# Fitting a minibinder to a DUF1857 protein

The surface this binder covers is a patchwork of strands, loops and helices, with hydrophobic side chains lying among charged and polar ones. It belongs to a DUF1857 domain-containing protein from Pseudohongiella, and the 82-residue starting minibinder meets it mainly through its second and third helices. All structures and binding effects here are a prediction model's estimates, not measurements.

Target sequence: MEFEHIIEVNDLSNPDMLALSREVLWQGLVYRASYPDHFNPALSCRLEPGTENRFVRCIDVGELQLRDEVTLVPMQEIHTLIDGRTQAMHAESVTSIDEPEPGRLFVRFRYRRDAIAVEGGLNANDYLKEAYRQQDLEAIKTIREMAANKQLSGNSGH

Starting binder: MSEEEEEEEEFDEDDFEEFKELLQELIFMLIFDAIYSGAISPETIKEIADDLARLLKKFEKNKEVDEEDIEKLRRFLDILQR

In silico complex, binder last:
């Protein structure tokens, strides 16, 4: 399965909307990558030490465990990788910031994972794609709320 | 068509390896979708996770698979594909 969508973060035609800076948006996206369990209570997540821009998430769902590697391209992209050479499944995500005009911010989400070989995969994936869209929309909404409450840029809990 | 379940249905000779691969794939699929998907409630995610963990322990302990186990995995696959 491979899927991409884009969300507009700042609407410059709407003067009532608080515009986020690229830095505040970036800090919110890094927070989501670092604390996915704050966005889904079915998860628990522990970070293994790494470099400034590369770390491992140890994620638990009930008694199940998964490890993925997060790579940061500061102020630009967040990559996650479940390496199919060392784990039973290959899965990737890329979250990137697009700024076609100063202050006009978009976040592009790209997902790719191996599908288990079953019929109806294309049609079944339409429901999953909508779920990914909705969760990403909720994440952007949460980041905007955190920004409005001064919880980013040094207040993210790190 | 998309009857690419040949390994699970058509061939019994390596059933234990095929079951193990499907089980591991469902485990990773569940966790990946829990991180990025909102379609399945947290309660349902935890129920599936606990069932998959029990099946994994049963398989590792006994090296046995029955038809009920296979049917349960197929049902979870259907849930995760929605």
């Amino acid at each position: 399965m491979e899927f991409e969508h884009i969300i507009e973060v700042n609407d410059l035609s709407n003067p009532d909307m608080l515009a986020l800076s690229r830095e505040v948006l970036w800090q919110g996206l890094v927070y989501r990558a670092s604390y996915p369990d704050h966005f889904n209570p079915a998860l628990s997540c522990r970070l293994e030490p790494g470099t400034e821009n590369r770390f491992v998430r140890c994620i638990d769902v009930g008694e199940l465990q998964l490890r993925d590697e997060v790579t940061l391209v500061p102020m630009q992209e967040i990559h996650t990788l479940i390496d199919g050479r060392t784990q039973a499944m290959h899965a990737e995500s890329v979250t990137s910031i697009d700024e076609p005009e100063p202050g006009r911010l978009f976040v592009r989400f790209r997902y790719r994972r191996d599908a288990i070989a079953v019929e109806g995969g294309l049609n079944a994936n339409d429901y999953l794609k909508e779920a990914y869209r909705q969760q990403d929309l909720e994440a952007i909404k949460t980041i905007r709320e955190m920004a409005a409450n001064k919880q980013l840029s040094g207040n993210s809990g790190h | 068509m998309s009857e690419e379940e040949e390994e699970e249905e058509e061939f019994d000779e390596d059933d234990f390896e095929e079951f193990k691969e499907l089980l591991q794939e469902l485990i990773f699929m569940l966790i990946f979708d829990a991180i990025y998907s909102g379609a399945i409630s947290p309660e349902t995610i935890k129920e599936i996770a606990d069932d998959l963990a029990r099946l994994l322990k049963k398989f590792e302990k006994n090296k046995e698979v029955d038809e009920e186990d296979i049917e349960k995995l197929r049902r979870f696959l259907d849930i995760l594909q929605r």

Each mutant is made from, and compared with, the parent sequence, meaning the best binder so far. Edits always refer to the binder.

## 1. S2->I

S2 sits in a loop at the binder's N terminus, with no lasting target contact. How does isoleucine there affect binding?

Predicted binding is essentially unaltered, and the parent sequence stays. Isoleucine finds no partner either, probably because it is too far away.

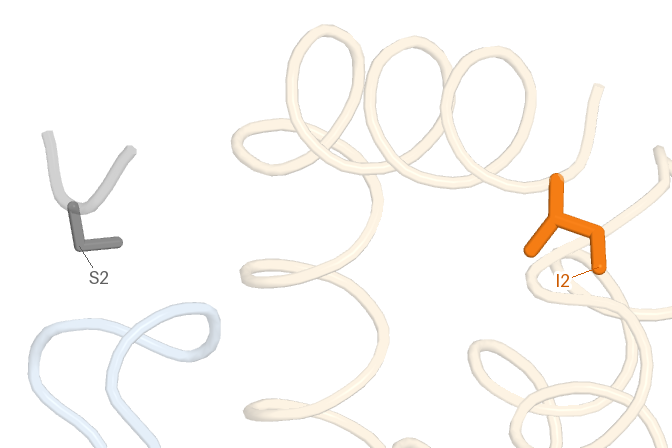
S2->I, with the old side chain gray and the new one orange; target residues, blue in close-ups, are too distant to appear. In every panel, a dashed line is a polar contact in that particular model; a bond that most other predictions lack is treated as absent in the text.

## 2. G38->S/D78->N

G38, in the loop after helix 2, grazes target Q135, while D78 in helix 4 has no steady partner. Is there any benefit from serine and asparagine?

Yes, a predicted benefit, and both edits are carried forward. S38 hydrogen-bonds to the backbone of target A131, plausibly anchoring the loop, while N78 stays off the interface. That points to the serine, although neither edit is tested alone.

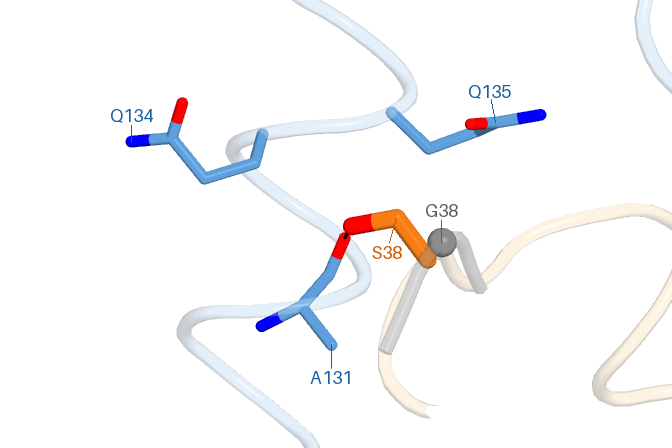
G38->S with target A131, Q134 and Q135.

## 3. A34->L/A53->K

A34 in helix 2 makes a backbone hydrogen bond to target N40, and A53 in helix 3 brushes target E63 and L64. Is enlarging both an improvement or a regression?

A large predicted regression. K53 rests against target E63 and L64, but L34 loses the bond to N40. Leucine may be too bulky here, though either edit could be responsible.

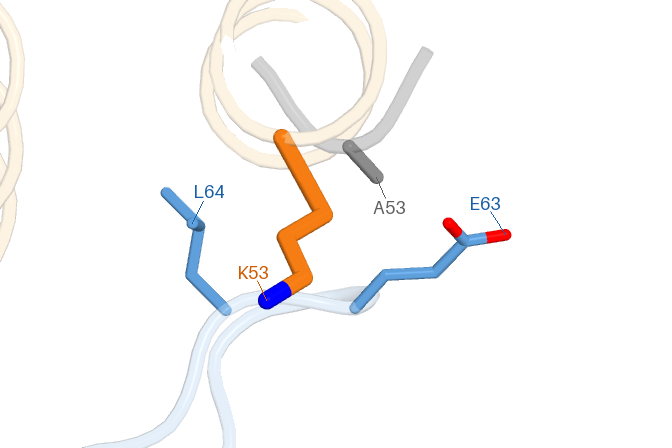
A53->K with target E63 and L64.

## 4. D33->N

D33 in helix 2 forms a salt bridge with target R113 and a hydrogen bond to target Y132. What should we expect from asparagine?

It is expected to diminish binding sharply. The mutant cannot be placed on the target with confidence. Asparagine is about the size of aspartate but neutral, so the missing charge is the likely cause.

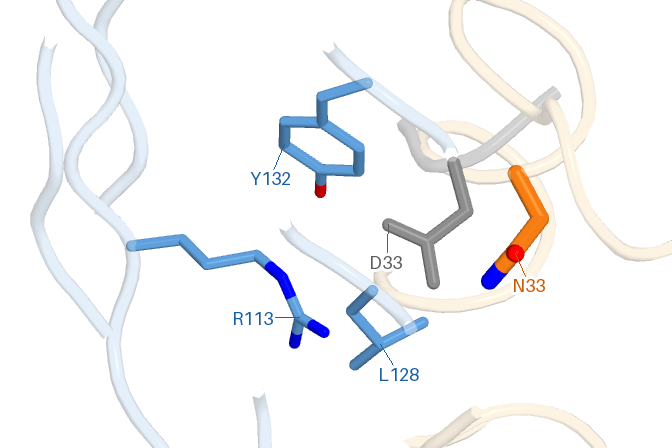
D33->N overlaid on the parent's pose, with target R113, L128 and Y132.

## 5. K57->R

Binder K57 in helix 3 makes a salt bridge with target E63. How does arginine change things?

Favourably: modelled binding improves, and the edit joins the parent sequence. The bridge remains, and binder A53 now also leans on E63. Arginine's longer reach and broad charged tip may suit this glutamate better.

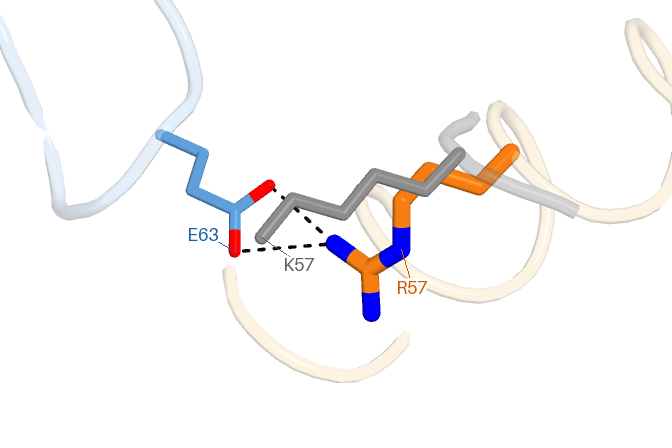
K57->R with target E63.

## 6. F32->N

F32 in helix 2 lies against target A91, R113 and Y132. Does asparagine bring any benefit?

None; it is a severe predicted liability. N32 keeps only Y132, and the binder shifts, with its F28 leaving target L66, I82 and Q87. A small polar amide probably cannot fill the space the ring occupies.

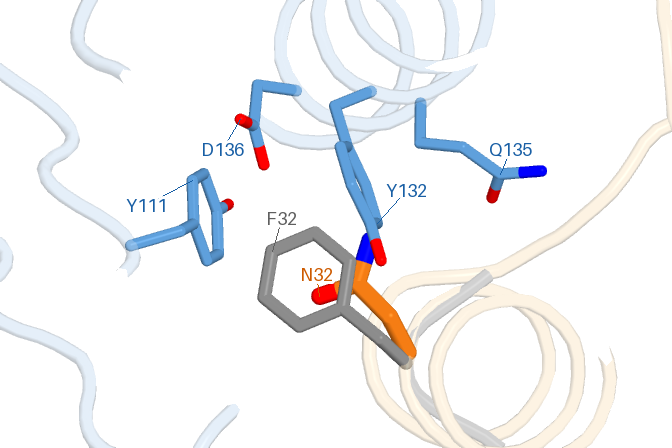
F32->N with target Y111, Y132, Q135 and D136.

## 7. I31->F/Y36->S

In helix 2, I31 touches target I59, L64, Q65 and L66. Y36 hydrogen-bonds to target R57, T80 and S93 and nestles against S93, Y111 and Y132. Is this mutant a step forward or back?

A step back, by prediction. F31 adds target D60 and V61 to its neighbours, but S36 retains none of the tyrosine's contacts, and the binder moves. Losing that network may outweigh the added packing, though the new ring could also cause crowding.

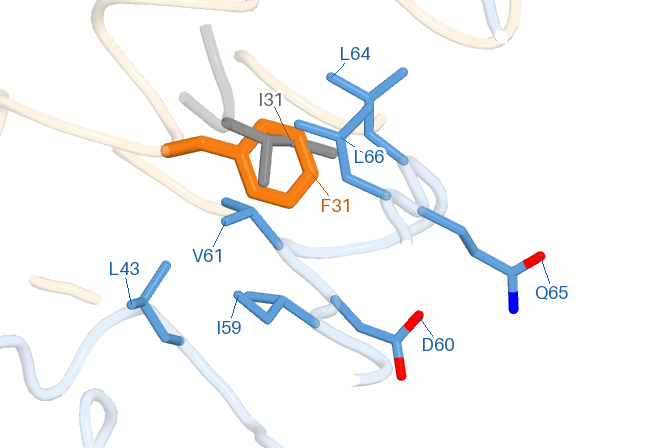
I31->F with target I59, D60, V61, L64, Q65 and L66.

## 8. L80->F

L80 in helix 4 only skims target L128. What is the expected effect of phenylalanine?

Binding is expected to fall steeply. F80 holds no steady target contact, and the small contact changes do not explain so large a loss.

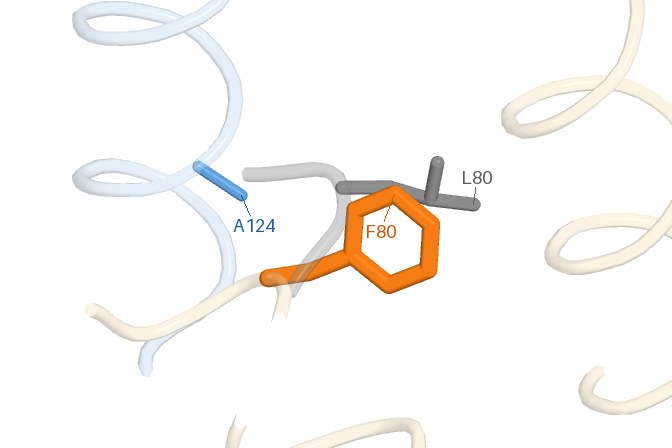
L80->F with target A124.

## 9. F28->I

F28 in helix 2 spreads across target L66, I82, Q87, A88 and M89. How does binding respond to isoleucine?

Predicted binding improves, and this mutant becomes the parent sequence. I28 keeps I82, A88 and M89, while binder E25, I31 and F32 gain contacts with target A88, V61 and E92, respectively. A smaller hydrophobic side chain may let the whole helix settle more snugly.

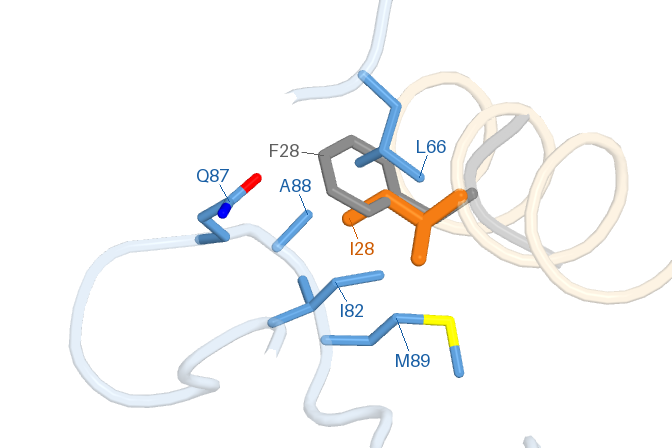
F28->I with target L66, I82, Q87, A88 and M89.

## 10. E25->Q

E25 in helix 2 rests on target A88, M89 and I116. Is anything gained by removing its charge?

No benefit and no harm are predicted, so the edit is dropped. Q25 keeps those neighbours and adds a hydrogen bond to the backbone of target A88. Shape seems to matter more than charge here.

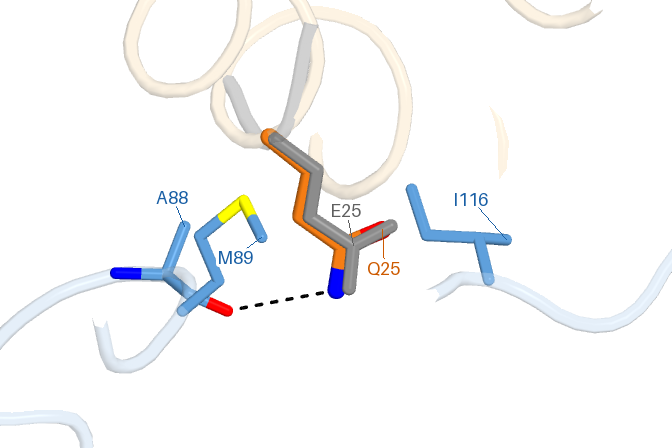
E25->Q with target A88, M89 and I116.

## 11. E13->P/E25->Q

The same glutamine edit now comes with proline at E13, a helix 2 residue with no steady target contact. Is the pair better or worse than the parent sequence?

Neither; it is predicted to perform on par and is not kept. Q25 repeats its contacts, and P13 makes none. Proline often disrupts helices, but may be tolerated this far from the binding stretch.

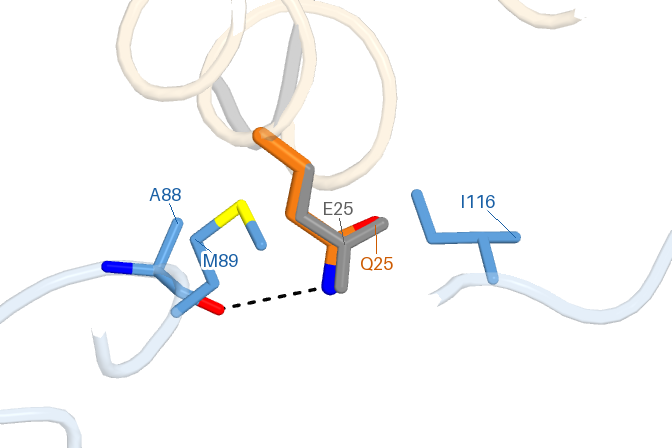
E25->Q in the double mutant, with target A88, M89 and I116.

## 12. E21->R/D33->N

E21 in helix 2 has no regular partner, whereas D33 holds target R113 and Y132. What should editing both do?

It is expected to diminish binding. The binder shifts, with R21 just reaching target A115 and I116, and N33 trading the aspartate's partners for a backbone hydrogen bond to target Q135. The lost salt bridge is again the likely culprit.

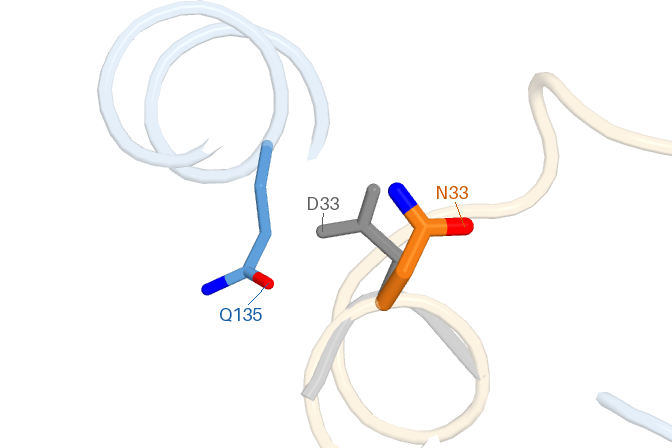
D33->N with target Q135.

## 13. D33->N/R54->K

Here the edit to D33, the partner of target R113 and Y132, accompanies one at R54, which sits in helix 3 without engaging the target. What is the effect on binding?

Strongly unfavourable, according to the model. In a shifted pose, N33 again makes a backbone hydrogen bond to target Q135, and K54 remains unengaged. Since lysine preserves the charge at 54, suspicion falls mainly on position 33.

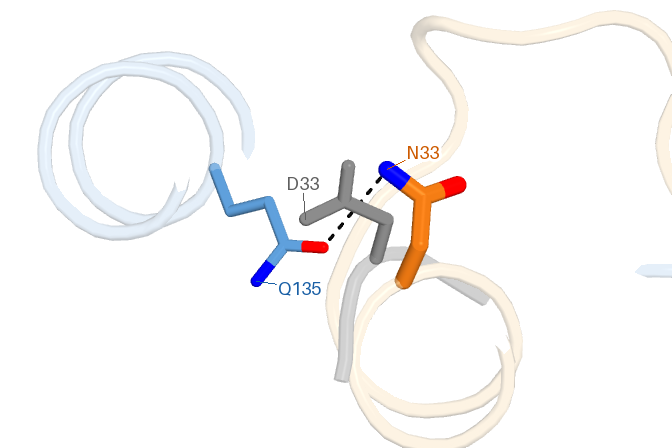
D33->N in this double mutant, with target Q135.

## 14. K46->L

K46 in helix 3 leans on target A42. Does leucine offer any advantage?

It neither helps nor hurts predicted binding, and lysine stays. L46 touches the same alanine, suggesting that lysine's hydrocarbon stem already does the job.

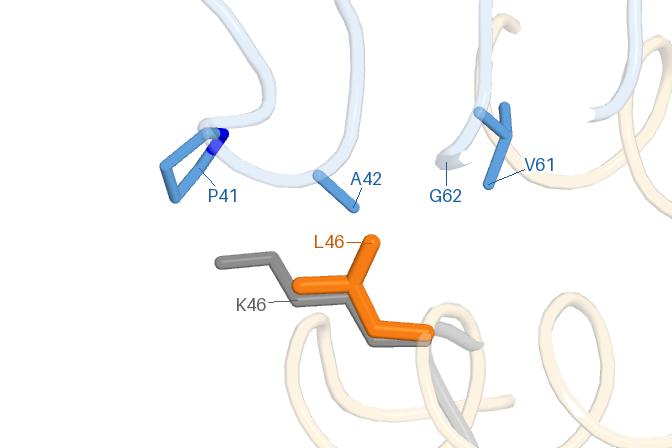
K46->L with target P41, A42, V61 and G62.

## 15. D33->N

D33 still pairs with target R113 and Y132, but the parent sequence has gained K57->R and F28->I since mutant 4. Is asparagine alone now an improvement or a regression?

A large computed regression. N33 has no lasting contact, and the binder shifts, so the intervening gains apparently cannot replace the charge. The milder loss in mutant 12 hints that E21->R partly compensates there.

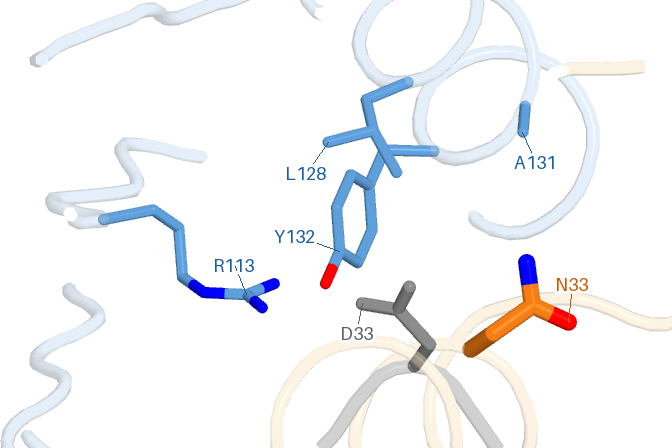
D33->N with target R113, L128, A131 and Y132.

## 16. A49->Y

A49 in helix 3 sits against target V61 and L64. What is expected from tyrosine?

Much weaker predicted binding. No reliable pose emerges, probably because a large ring cannot fit where a methyl group meets the target.

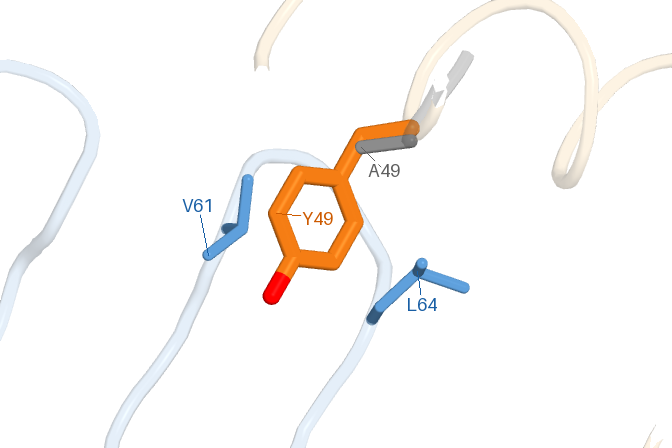
A49->Y overlaid on the parent's pose, with target V61 and L64.

## What this target wants

The best design is mutant 9, carrying F28->I/G38->S/K57->R/D78->N, and it is predicted to bind far better than the start.

Final binder: MSEEEEEEEEFDEDDFEEFKELLQELIIMLIFDAIYSSAISPETIKEIADDLARLLRKFEKNKEVDEEDIEKLRRFLNILQR

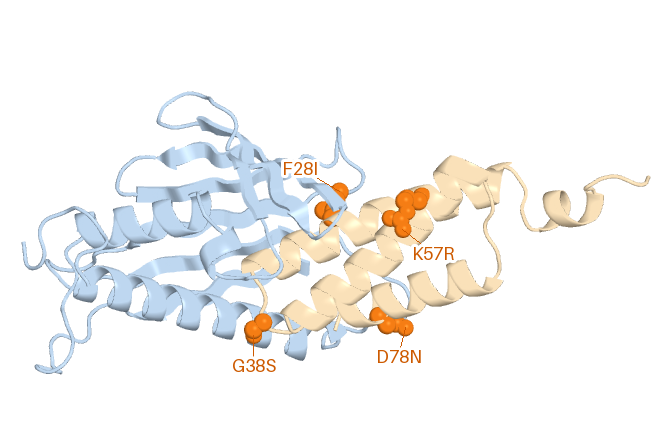
The final complex, with the target pale blue, the binder pale orange and side chains that differ from the start as orange spheres.

The predictions favor an interface built around binder helix 2. Isoleucine does better than phenylalanine at 28, against target I82, A88 and M89, while I31 covers the hydrophobic patch around target I59 and L64. Position 32 prefers its aromatic ring to a small amide. Beside this packing sit polar anchors: a negative charge at 33 for target R113, the most consistently supported preference, and the hydrogen-bonding tyrosine at 36, whose value is tested only in a double mutant.

Beyond that helix, the predictions favor serine at 38 against the backbone of target A131 (introduced together with N78), a small residue at 49, and arginine at 57 facing target E63. Binder positions 25 and 46 tolerate glutamine and leucine, respectively, without gain.

The edits to avoid are neutralising D33, making F32 small and polar, putting aromatic rings at 49 or 80, and the pairs A34->L/A53->K and I31->F/Y36->S. On this surface, modelled binding seems to reward a close fit and matched charges more than added bulk.